# Side-chain requirements of a minibinder against an ORF6C domain-containing protein

The target was an ORF6C domain-containing protein, of which the sequence studied may represent a single domain. Its binding site was largely helical and mixed nonpolar and aromatic side chains with charged ones, several of them basic.

Target sequence: MSNLLVQNQGDVYSFLEHSFKRQQEQGAAMQVMLSQMKKVEANVLETAAKVEVLAKEIRDENRLLPSEIDELFQATVTRSIELTKMTPGVEEAQFTKFVGKYRKMIWRKMNRHFGVSKYIHIKRIDFEKAVEFAKSFDPKEYI

Starting design: SSEAEEELLLALIIEEFHQELRERLEEIEEEDEDSDESDDDFNEKMFKVMDEIWNDVVKEYFRSRSS

Computed backbone of the complex, before any changes:
Amino acid sequence: MSNLLVQNQGDVYSFLEHSFKRQQEQGAAMQVMLSQMKKVEANVLETAAKVEVLAKEIRDENRLLPSEIDELFQATVTRSIELTKMTPGVEEAQFTKFVGKYRKMIWRKMNRHFGVSKYIHIKRIDFEKAVEFAKSFDPKEYI
Amino acid sequence: SSEAEEELLLALIIEEFHQELRERLEEIEEEDEDSDESDDDFNEKMFKVMDEIWNDVVKEYFRSRSS
Repeated sequence: MSNLLVQNQGDVYSFLEHSFKRQQEQGAAMQVMLSQMKKVEANVLETAAKVEVLAKEIRDENRLLPSEIDELFQATVTRSIELTKMTPGVEEAQFTKFVGKYRKMIWRKMNRHFGVSKYIHIKRIDFEKAVEFAKSFDPKEYI
Repeated sequence: SSEAEEELLLALIIEEFHQELRERLEEIEEEDEDSDESDDDFNEKMFKVMDEIWNDVVKEYFRSRSS
């Protein structure tokens, strides 16, 4: 009888001790998890900043080179002169005015075609297509 | 005049137009970076500059031919 009571109390104390130890281990694990979550948050913020810097650098490298801009503008001027010469009823005094009108039309339609709002947003990968667009521009397709 | 002379003259006009345009476009690009200017305002400045330079170059050509 007394040995059973002593053993039964020992089992209760052993259970409580294991319960407290498990509770301490869970608390330590929670602290580790909180520390890891703070590290992850810091890494995410740092990574976001690095991604923004890289995105800016990629955008700057994707801009048309000065020589590509020059060639594109030359193509648009040349084409606008050609179209003006092909336009019936353009008198010599009106020549400059019509060249300007075709030049504006080409640029507005080019920006729309390449999905940009400004010429500086035309990408280098689109350069040859943009030059071809200007050289082959036909105002009859856009009336 | 001849077709070859007209082509040479147009090439000279285009080259001079191009040289002046490059400098003014760089100025417009720098101003756009420093301001909250709309895309429509940027394009209108570009077109205005292109027209001004073209007219100036063409006027210079006519002056050169008449003297």

The starting minibinder had 67 residues and met the target with two helices. The first ran past the target's Ile81, Val77, Phe73 and Asp70, the second faced Val99, Arg103 and Trp107, and both reached the segment from Ser117 to Ile120. Every structure and outcome described here came from prediction rather than laboratory measurement. Each mutant was made from the running best and compared with it.

## 1. M50Q

M50Q was predicted to outperform the running best, at this point the starting design. Like the methionine, Gln50 in the binder's second helix lay against the target's Phe73 and Arg103, but its amide added a hydrogen bond to Arg103. That bond plausibly accounted for the gain, which came despite the loss of a salt bridge from binder Glu44 to target Arg108. The edit was carried forward.

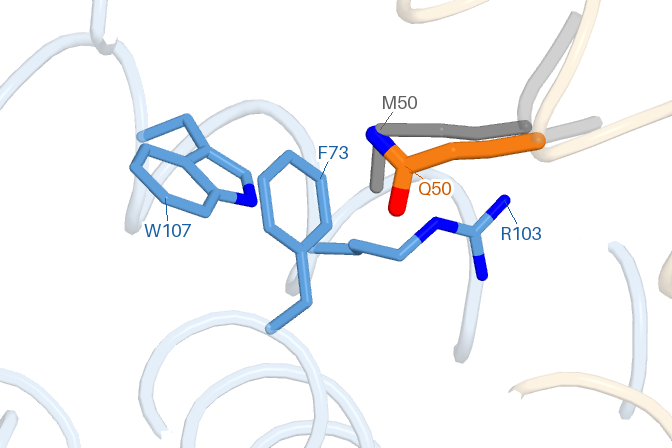
M50Q beside target Phe73, Arg103 and Trp107, with the old side chain in gray, the new one in orange and target residues in blue. Throughout, dashed lines are the polar contacts of just the one model drawn; the text goes by what most predictions agree on, which may be fewer bonds.

## 2. L10F/L21N

If L10F/L21N were made, binding would probably be severely compromised. In the first helix, Phe10 rested on the target's Ile81, which the leucine had only grazed, whereas Asn21 gave up the contact with target Phe73. Binder Ile14 and Phe17 also lost their contacts with Ile81 and Val77, respectively. A small polar amide is a poor partner for an aromatic ring, but the effects of the two edits could not be separated.

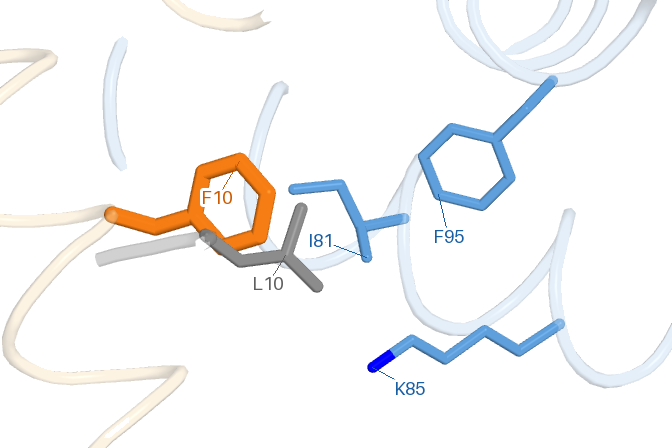
L10F with target Ile81, Lys85 and Phe95.

## 3. L21V/E29D

The interface of L21V/E29D was likely far worse than that of the running best. The model could not place this mutant reliably. Both edits shortened first-helix side chains: Leu21 had covered the target's Phe73, and Glu29 had hydrogen-bonded to Tyr119 while touching Ile120. Lost reach at either position might have been responsible.

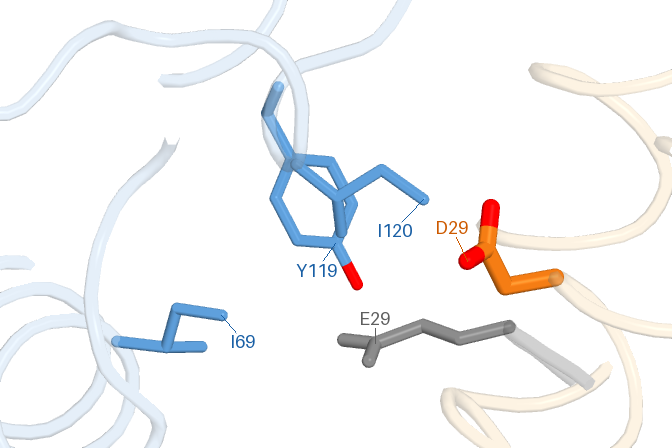
E29D with target Ile69, Tyr119 and Ile120.

## 4. F47Y/W54F

F47Y/W54F probably left the binder holding the target more tightly. Tyr47 retained the phenylalanine's contacts with the target's Lys104, Trp107 and Arg108. Phe54 gave up the tryptophan's hydrogen bond to Thr96, but added Val77 and Phe95 to existing contacts with Ile81, Thr96 and Val99. The smaller ring may have fitted this mostly nonpolar patch better, although neither edit was tested alone. Both were carried forward.

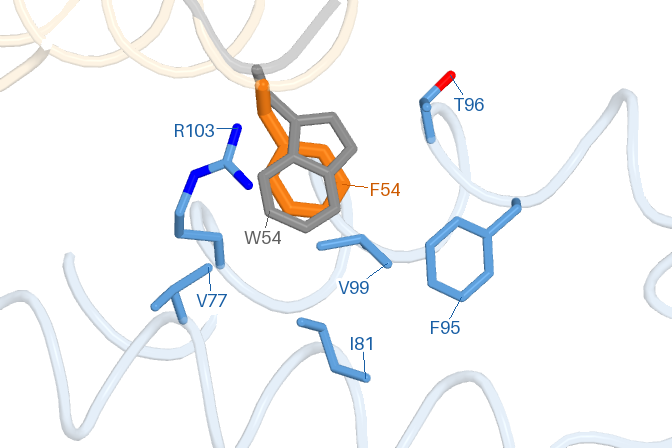
W54F among target Val77, Ile81, Phe95, Thr96, Val99 and Arg103.

## 5. F17Y

For F17Y, the prediction was little change in binding. Either ring in the first helix sat against the target's Val77, suggesting that the hydroxyl was merely tolerated. Nearby, binder Gln50 exchanged its hydrogen bond to target Arg103 for one to Trp107. Phe17 was retained.

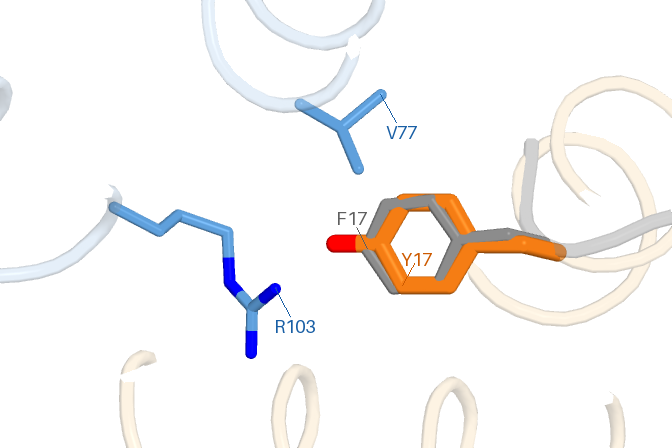
F17Y with target Val77 and Arg103.

## 6. N55D

N55D roughly matched the running best in the predictions. Asn55, in the second helix, had only brushed the target's Thr96, whereas the aspartate formed a hydrogen bond to it. Such a bond may do little more than replace bonds to water. The edit was not adopted.

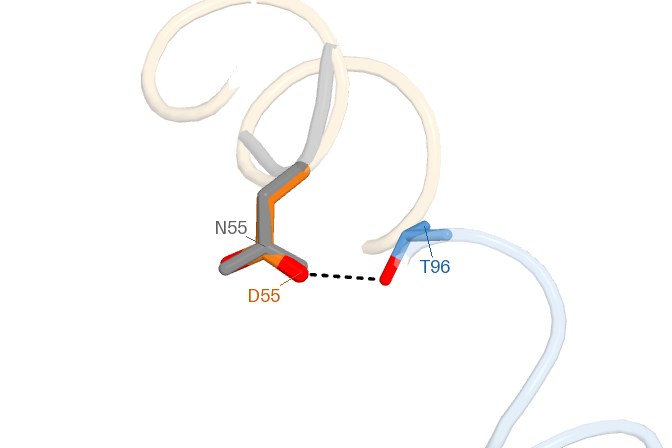
N55D beside target Thr96.

## 7. E29A

Were E29A made, binding would probably be almost untouched. Alanine lost the glutamate's hydrogen bond to the target's Tyr119 and scarcely reached either that ring or Ile120. The interactions of binder Glu29 therefore appeared dispensable, although the running best kept it.

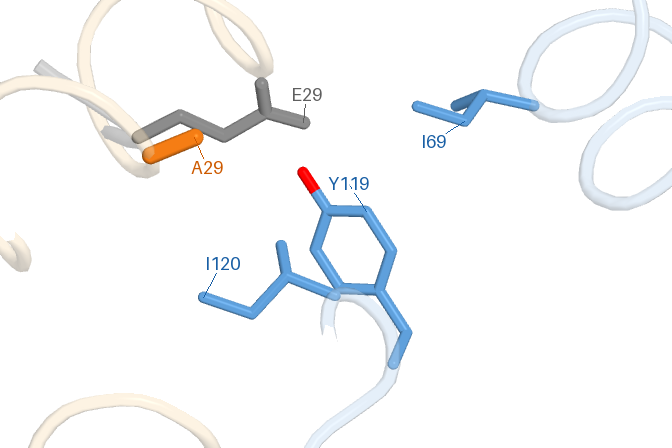
E29A with target Ile69, Tyr119 and Ile120.

## 8. D39A

The interface of D39A was likely about as good as that of the running best. Asp39, in the second helix, had made a hydrogen bond to Ser117 and a salt bridge to Lys118, both in a target loop. Alanine merely rested against Lys118. These polar links at the edge of the site seemed to contribute little net stability, and the edit was set aside.

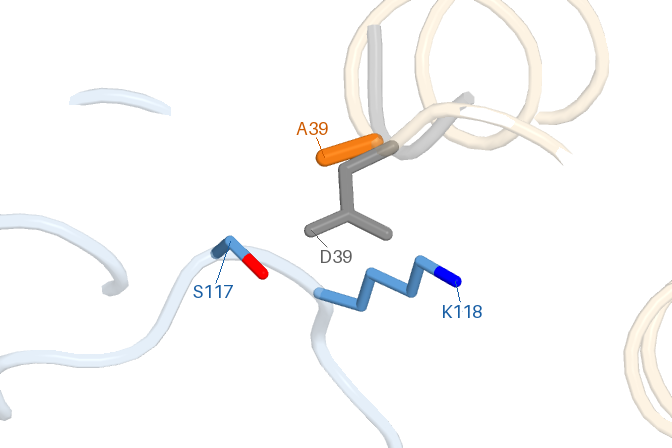
D39A beside target Ser117 and Lys118.

## 9. L10T

L10T probably left the binder attached about as tightly as before. Leu10 had by now settled against the target's Ile81, Lys85 and Phe95. Threonine kept Ile81, lost Phe95 and hydrogen-bonded to Lys85, perhaps offsetting the reduced nonpolar contact. The running best was unchanged.

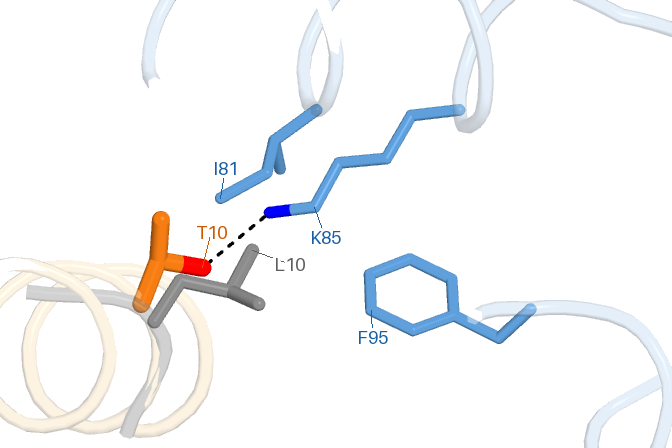
L10T with target Ile81, Lys85 and Phe95.

## 10. D39Y

With D39Y, predicted binding hardly moved. Tyrosine lay against the target's Ser117 without the aspartate's hydrogen bond or salt bridge, while the backbone of binder Glu37 gained a hydrogen bond to target Lys118. Since both a small and a bulky replacement were accepted, position 39 appeared permissive. Asp39 stayed.

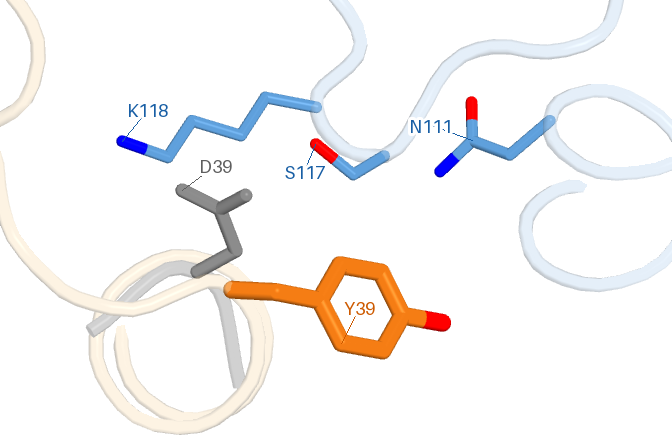
D39Y with target Asn111, Ser117 and Lys118.

## 11. E29D

E29D, now tested alone, was predicted to underperform the running best. Aspartate preserved the hydrogen bond to the target's Tyr119 but no longer lay against its ring, and binder Phe42 lost contact with target Ile120. Because alanine had been tolerated, lost reach was an insufficient explanation. A carboxylate held closer to the backbone may have strained the local fit, and aspartate also favors helices less than either alternative.

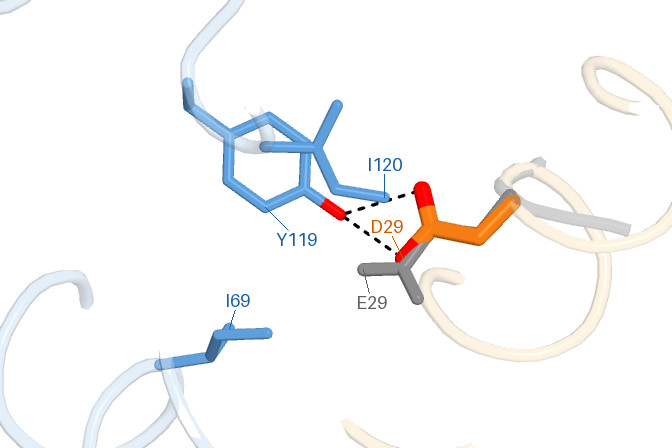
E29D with target Ile69, Tyr119 and Ile120.

## 12. F17L

If F17L were made, binding would probably suffer greatly. Leucine hardly reached the target's Val77, and binder Phe54 lost its own contact with that residue. Given that tyrosine had been accepted, position 17 seemed to need an aromatic ring's size and shape, both to cover Val77 and perhaps to support the neighboring helix.

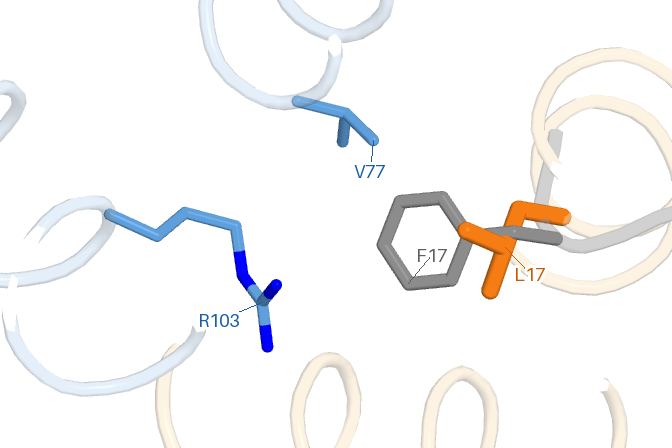
F17L with target Val77 and Arg103.

## 13. L25F/Q50S

The interface of L25F/Q50S was likely much poorer than that of the running best. Phe25 kept the leucine's contacts with the target's Phe73 and Tyr119. Ser50 lost both the Phe73 contact and the hydrogen bond to Arg103. Serine was plausibly too short for a position where methionine and glutamine had reached both residues, but crowding by Phe25 could not be excluded.

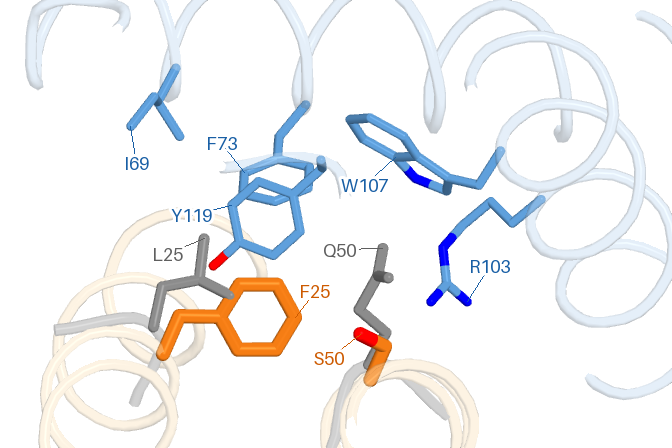
L25F/Q50S with target Ile69, Phe73, Arg103, Trp107 and Tyr119.

## 14. E6K/L21V

E6K/L21V probably left the binder holding the target far less tightly. Glu6 had only skirted the target's Lys85, and lysine, bringing a like charge, found no stable partner. Val21 fell short of target Phe73. All three mutants lacking Leu21 had now fared much worse, which suggested that its nonpolar reach mattered, although each carried a second edit.

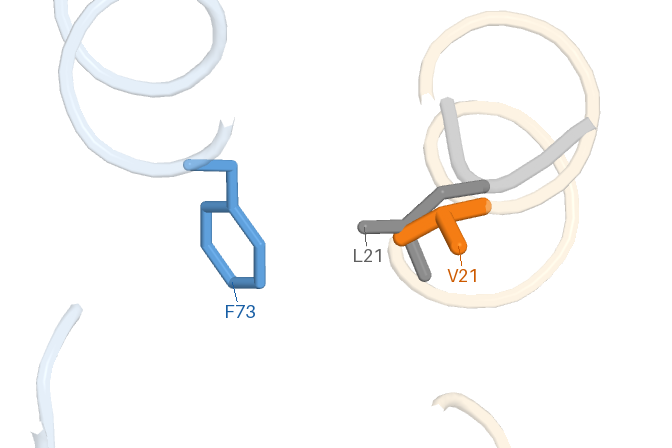
L21V beside target Phe73.

## 15. D51L

D51L was predicted to harm binding severely. Asp51, in the second helix, had formed a salt bridge with the target's Arg103, and with leucine there the model found no dependable binding arrangement. Unlike the bridge at position 39, this one appeared important, possibly because it compensated an arginine partly enclosed by the binder.

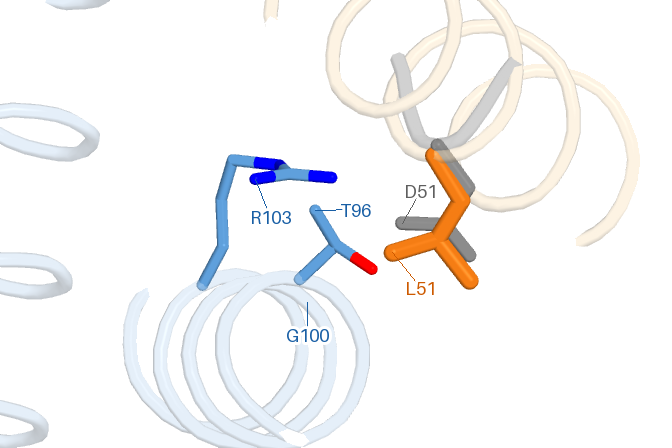
D51L laid onto the earlier design's pose, with target Thr96, Gly100 and Arg103.

## 16. L10I

L10I stood about level with the running best in the predictions. Isoleucine maintained the contacts with the target's Ile81 and Lys85 but not with Phe95. As with threonine, that loss seemed to cost little. Leu10 was kept.

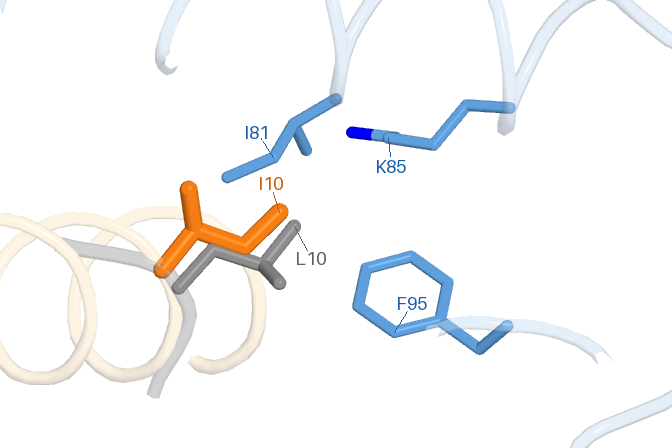
L10I with target Ile81, Lys85 and Phe95.

## 17. F42E/D51Q

Were F42E/D51Q made, binding would probably be badly weakened. No reliable complex emerged. In the second helix, a charged side chain replaced the ring that had lain across the target's Lys118, Tyr119 and Ile120, and a neutral amide replaced the salt-bridge partner of Arg103. The result agreed with a need for negative charge at position 51, but did not isolate either edit.

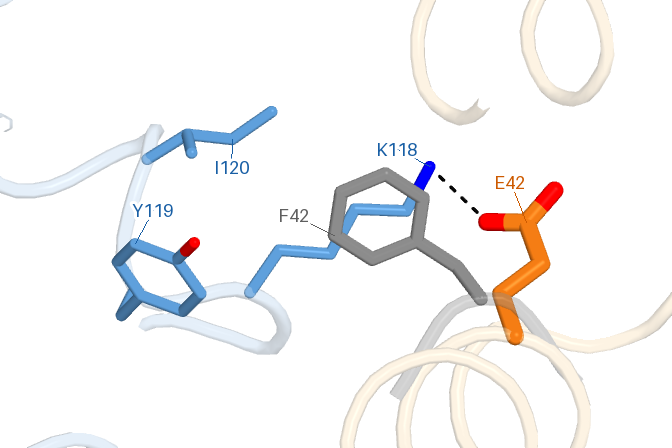
F42E with target Lys118, Tyr119 and Ile120.

## 18. H18V

The interface of H18V was likely better than that of the running best. His18, in the first helix, had touched the target's Asp70. Valine reached Gln74 as well, and binder Ile14 regained contact with target Val77. A compact nonpolar side chain may have let the helix settle more closely, even against polar neighbors. The edit was carried forward.

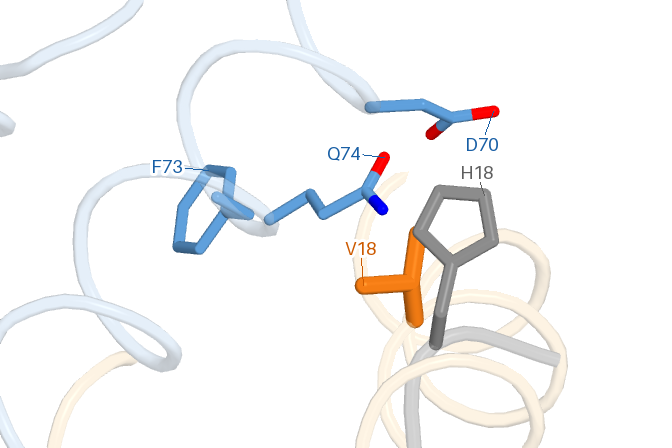
H18V with target Asp70, Phe73 and Gln74.

## 19. F17Y

F17Y, repeated with Val18 in place, probably left the binder holding on just about as tightly. The ring again covered the target's Val77. Binder Arg22 gained contacts with target Pro66 and Asp70, while binder Leu10 lost its contact with Lys85. The hydroxyl again offered no evident advantage, and Phe17 remained.

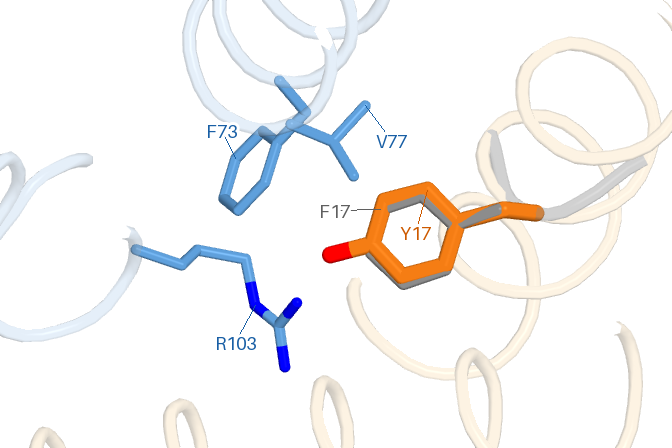
F17Y with target Phe73, Val77 and Arg103.

## The best design and the target's preferences

The best design overall combined H18V, F47Y, M50Q and W54F. It was predicted to bind far better than the starting design, with a confidently modelled interface.

Final design: SSEAEEELLLALIIEEFVQELRERLEEIEEEDEDSDESDDDFNEKMYKVQDEIFNDVVKEYFRSRSS

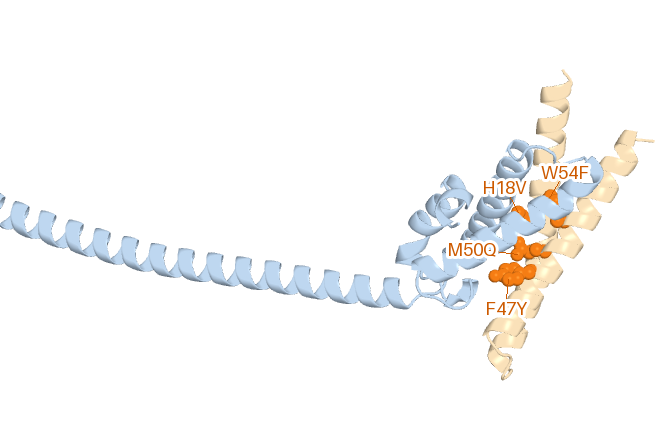
The final complex, with the target in pale blue, the binder in pale orange and side chains that differ from the start as orange spheres.

The predictions favored nonpolar coverage of the target's Phe73, Val77 and Ile81. On the binder, this meant an aromatic ring at position 17 and compact valine at 18, with Ile14 alongside. Leucine at 21 and the pairing of Phe54 with Tyr47 were also favored, on the evidence of double mutants. Target Arg103 was best served by a long hydrogen-bonding glutamine at 50 and a negatively charged aspartate at 51. Leu25 and Phe42 covered target Tyr119, although their individual importance remained unresolved.

Binder positions 10, 39 and 55 accepted the single substitutions tried, and position 29 accepted alanine, so their polar bonds offered little predicted benefit. The predictions argued against leucine at 17, aspartate at 29 and loss of the charge at 51, and, less certainly, against shorter side chains at 21 or 50 and a charged one at 42.